# Binder substitutions on a Chryseobacterium response regulator

The binder covered a mostly helical surface of a Chryseobacterium response regulator: one face of a helix near the target's N terminus, together with a loop and the start of a helix from later in the chain. Hydrophobic side chains lay there alongside polar and acidic ones. All structures and binding effects described here were computed, and none has been checked by experiment.

Target sequence: MNKNKIMIFDDNYATFKVLQDILEQENYVVQSQDKNKDAVKQIEQFAPDIVIVDMLNSLSGFGIIKKIREQQTLKKLPVIAVSIDSLKRKEAFEAGADCFIGKPFGLDDLYSTLFSLAHRRASDNC

Starting design, a 74-residue minibinder and the initial lead: SRPHRPGLTKEEIAAEDESDEAAEVFLRFRRRARALKGGQRPTREDVVRAAEAAGDPELLRLAMMFINEAMPPQ

## R31Y

R31Y ranked far worse than the starting design. Arg31, in the binder's first helix, had formed a salt bridge with target Asp21. With tyrosine there, no reliable binding arrangement emerged. A neutral ring cannot pair charges with a carboxylate, which may explain the decline.

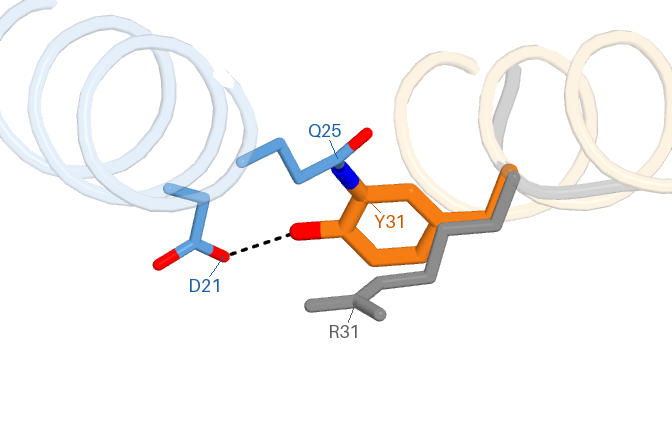
R31Y beside target Asp21 and Gln25, with the old side chain gray, the new one orange and target residues blue. Dashes in these pictures mark polar contacts in a single prediction; only those that persist from model to model count as bonds in the text.

## R41F

R41F was expected to hurt considerably. The binder's loop residue Arg41 had packed against target Glu26 and Tyr111, forming a salt bridge with the glutamate. Phenylalanine kept the packing and reached target Ile22 and Asp108, but lacked the charge, and binder Arg30 lost its hydrogen bond to Tyr111. Gains elsewhere, including a bridge from binder Arg34 to Glu26, apparently could not compensate.

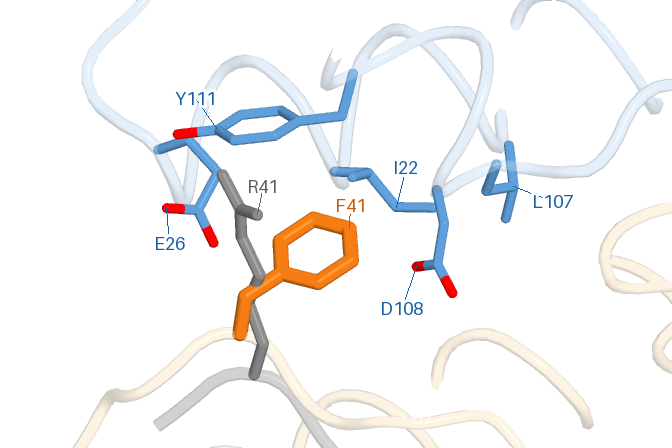
R41F with target Ile22, Glu26, Leu107, Asp108 and Tyr111.

## R41Y

Tyrosine at the same position also ranked far worse. The complex could not be modeled with confidence, so its contacts were unknown. A hydroxyl on the ring seemed no replacement for arginine's positive charge beside target Glu26.

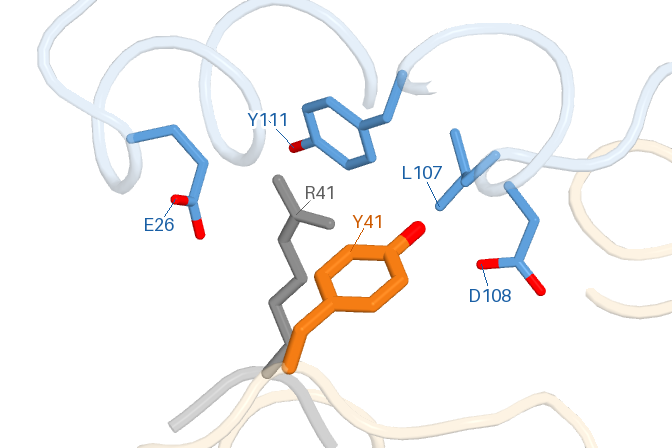
R41Y with target Glu26, Leu107, Asp108 and Tyr111.

## E69K

E69K left the ranking essentially unchanged and was not kept. Glu69, in the binder's third helix, had rested against target Pro104, whereas lysine only grazed the loop from Pro104 to Gly106. Tolerance of a reversed charge suggested that little depended on this side chain.

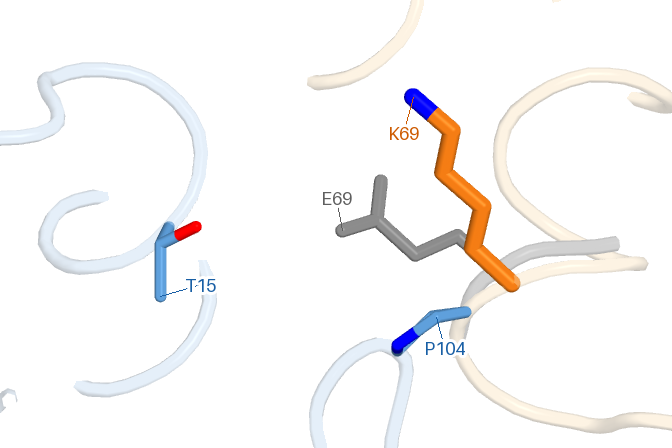
E69K near target Thr15 and Pro104.

## E24N

E24N ranked about level with the starting design, which remained the current lead. Glutamate and asparagine alike only brushed target Lys17 from the binder's first helix, so the negative charge probably contributed little.

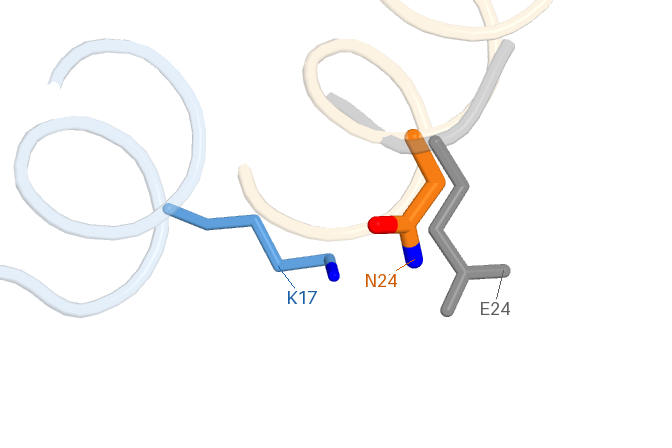
E24N beside target Lys17.

## R41S

R41S was expected to hurt substantially. Serine gave up the salt bridge with target Glu26 and scarcely reached Tyr111. Binder Phe26 and Leu27 picked up contact with target Ile22, but this apparently did not offset the loss of arginine's length and charge.

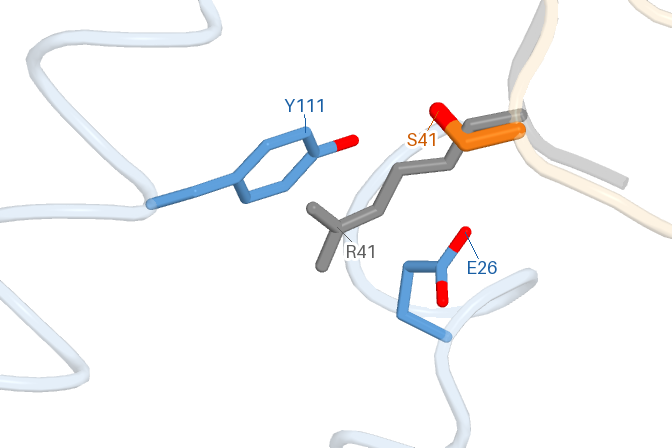
R41S with target Glu26 and Tyr111.

## A70S

A70S ranked better and became the current lead. In the binder's third helix, serine packed against target Leu107 and made a backbone-to-backbone hydrogen bond with it, just as alanine had. The contacts therefore did not explain the gain.

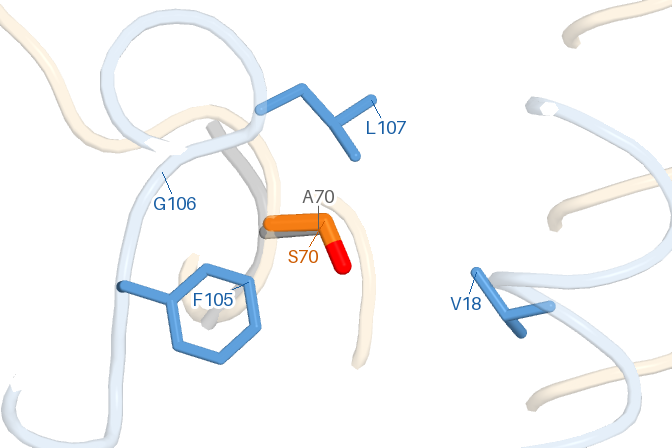
A70S with target Val18, Phe105, Gly106 and Leu107.

## F26L

F26L, made on the A70S lead, ranked much worse. Phe26 in the binder's first helix had packed against target Val18, and the leucine variant had no dependable placement on the target. The larger ring may have been needed to fill the interface or to support the binder's own fold.

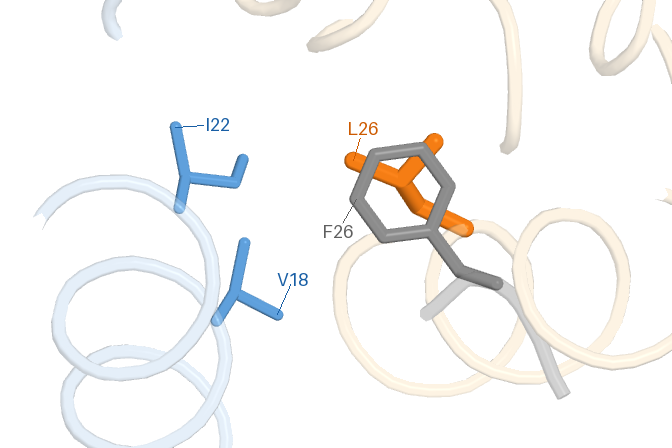
F26L facing target Val18 and Ile22.

## R41N

R41N was expected to hurt. Asparagine still packed against target Tyr111, and binder Pro72 gained contact with target Phe105, but the packing and salt bridge with Glu26 disappeared. Like the aromatic and serine variants, this pointed to a need for positive charge that could reach the glutamate.

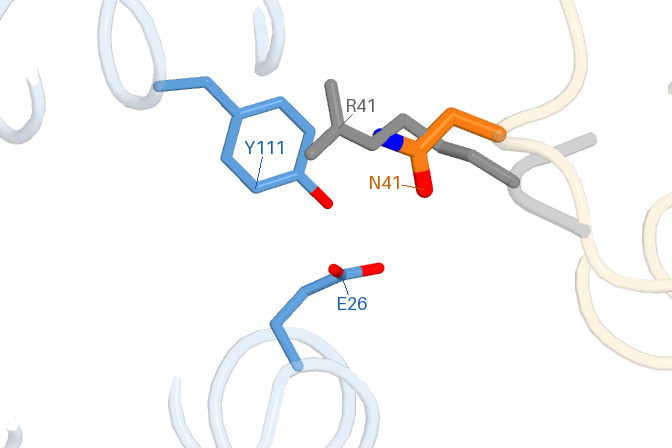
R41N with target Glu26 and Tyr111.

## Q74L

Q74L ranked far below the current lead. The binder's terminal glutamine had only skimmed target Asp108, while leucine packed against target Leu107. The binder shifted, and although its Pro72 met target Phe105, its Ser70 lost both the packing and the backbone hydrogen bond with Leu107. The new hydrophobic contact seemed to displace a more useful one.

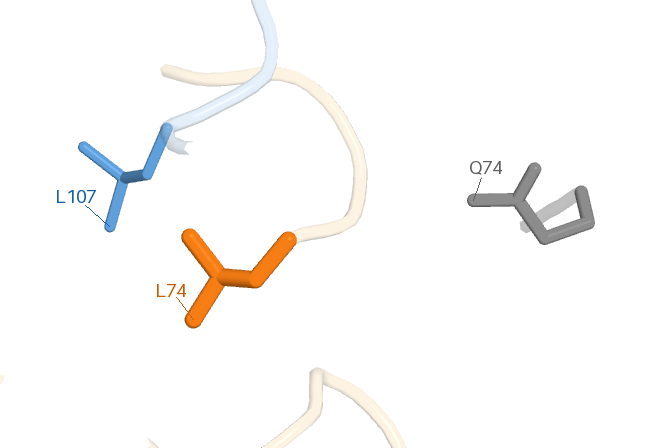
Q74L near target Leu107, with the old binder overlaid on the new pose.

## R30Y

R30Y was expected to help, and it joined A70S in the current lead. Arg30, in the binder's first helix, had packed against target Ile22 and hydrogen-bonded to Tyr111. Tyrosine gave up that bond but lay against both Ile22 and Gln25, while binder Arg34 gained a salt bridge with target Glu26. The ring's broad packing surface, the new bridge or both may have accounted for the improvement.

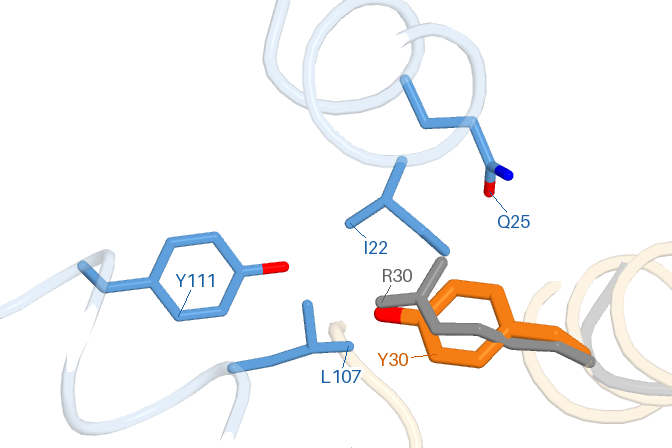
R30Y with target Ile22, Gln25, Leu107 and Tyr111.

## F66L

F66L ranked worse than the R30Y+A70S lead. From the binder's third helix, Phe66 had covered target Ala14 and Val18, whereas leucine reached only Ala14. Binder Tyr30 gained contact with target Leu107, but the reduced coverage of Val18 probably mattered more.

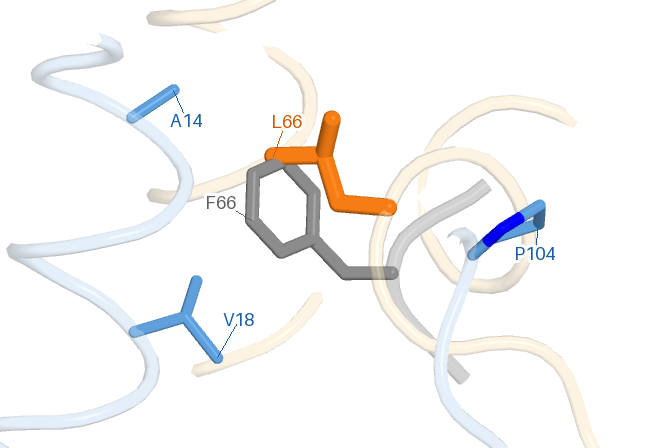
F66L with target Ala14, Val18 and Pro104, the old binder overlaid on the new pose.

## S70D

S70D was expected to hurt badly. Aspartate held no consistent contact with the target, losing serine's packing and backbone bond with Leu107. The binder moved: its Tyr30 met Leu107, but its Leu27 left target Ile22 and its Pro72 left target Gly106. Burying a carboxylate against this hydrophobic patch was probably too costly.

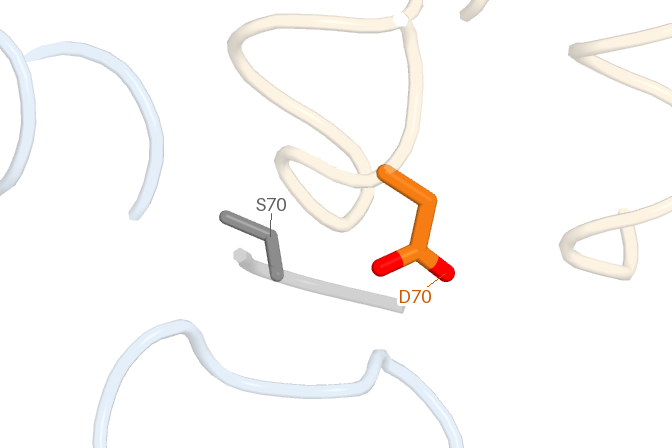
S70D, with the old binder overlaid on the new pose and no target residue near enough to draw.

## S70L

S70L ranked better, replacing serine in the current lead while Tyr30 stayed. Leucine preserved the backbone bond and packing with target Leu107 and extended to Val18 and Leu19. Binder Phe26 also gained contact with target Ile22, and binder Phe66 with target Thr15. The branched side chain appeared to fill hydrophobic space that alanine and serine had left open.

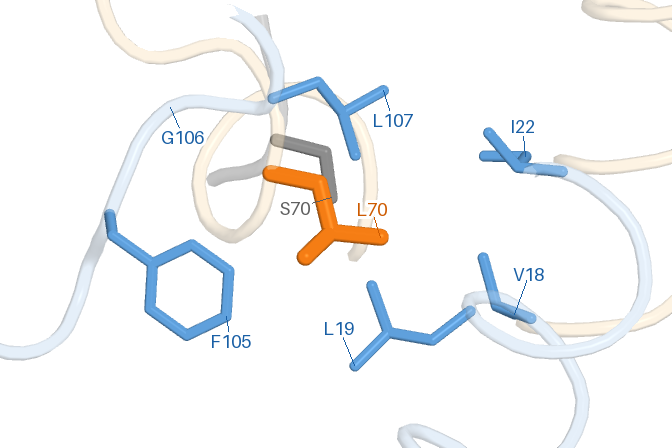
S70L with target Val18, Leu19, Ile22, Phe105, Gly106 and Leu107.

## R2V

R2V ranked worse than the lead carrying Tyr30 and Leu70. In the binder's N-terminal loop, valine packed against target Tyr13 as arginine had, though binder Phe66 lost contact with target Thr15. Arginine may lie more favorably across an aromatic ring, but the contacts left the cause uncertain.

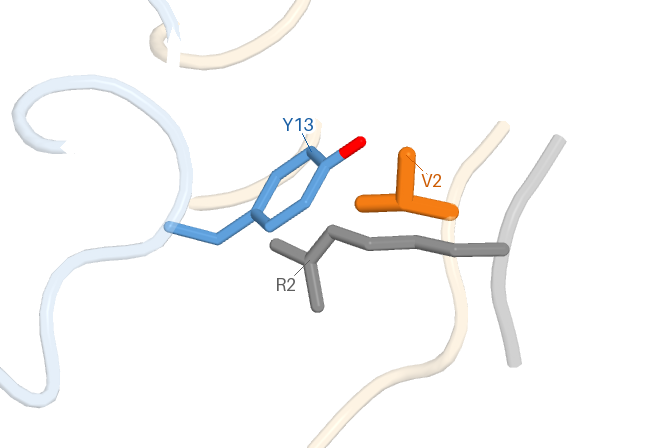
R2V beside target Tyr13.

## L70G

L70G was expected to hurt severely. Glycine lost the packing against target Val18, Leu19 and Leu107, along with the backbone bond, and made only glancing contact with Pro104. Binder Met71 reached target Thr15, while binder Pro72 left target Gly106. Removing the side chain likely emptied the hydrophobic site and may also have loosened the helix.

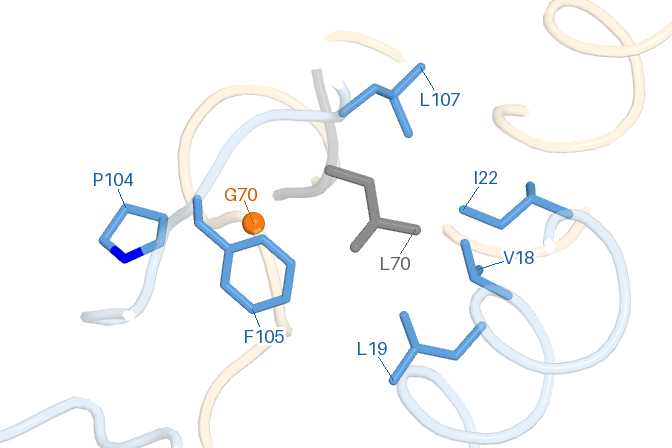
L70G with target Val18, Leu19, Ile22, Pro104, Phe105 and Leu107.

## The resulting design

The best design overall was R30Y+A70L, with position 70 reached by way of serine. It ranked far better than the starting design, and its interface was predicted with confidence.

Final sequence: SRPHRPGLTKEEIAAEDESDEAAEVFLRFYRRARALKGGQRPTREDVVRAAEAAGDPELLRLAMMFINELMPPQ

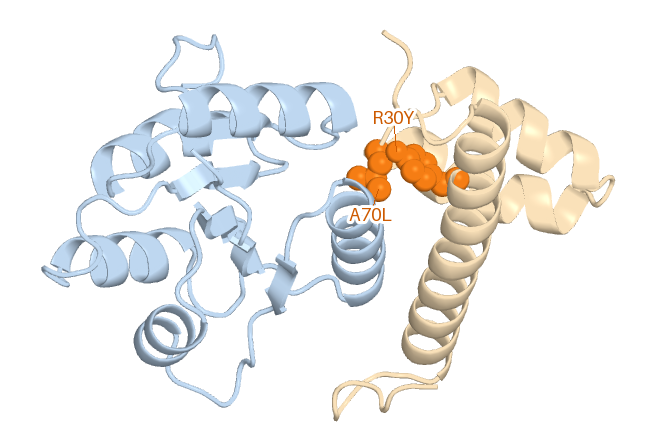
The final complex, with the target pale blue, the binder pale orange and the substituted side chains Tyr30 and Leu70 as orange spheres.

## What the predictions favored for this target

The predictions favored hydrophobic coverage of target Ala14, Val18, Leu19, Ile22 and Leu107. On the binder, that meant phenylalanine rather than leucine at positions 26 and 66, tyrosine at 30, and leucine at 70 with its backbone hydrogen-bonded to Leu107.

Beside that patch, the models preferred binder Arg31 paired with target Asp21, and binder Arg41 paired with target Glu26 while resting on Tyr111. Binder Arg34 also bridged to Glu26, though it was never varied. Arginine at binder position 2 ranked above valine against target Tyr13, while positions 24 and 69 each tolerated the one substitution tried.

The predictions argued against neutral replacements for binder Arg31 or Arg41, aspartate or glycine at position 70, and a terminal leucine that competed for target Leu107. New hydrophobic contact was expected to help when the salt bridges and the backbone bond to Leu107 stayed intact.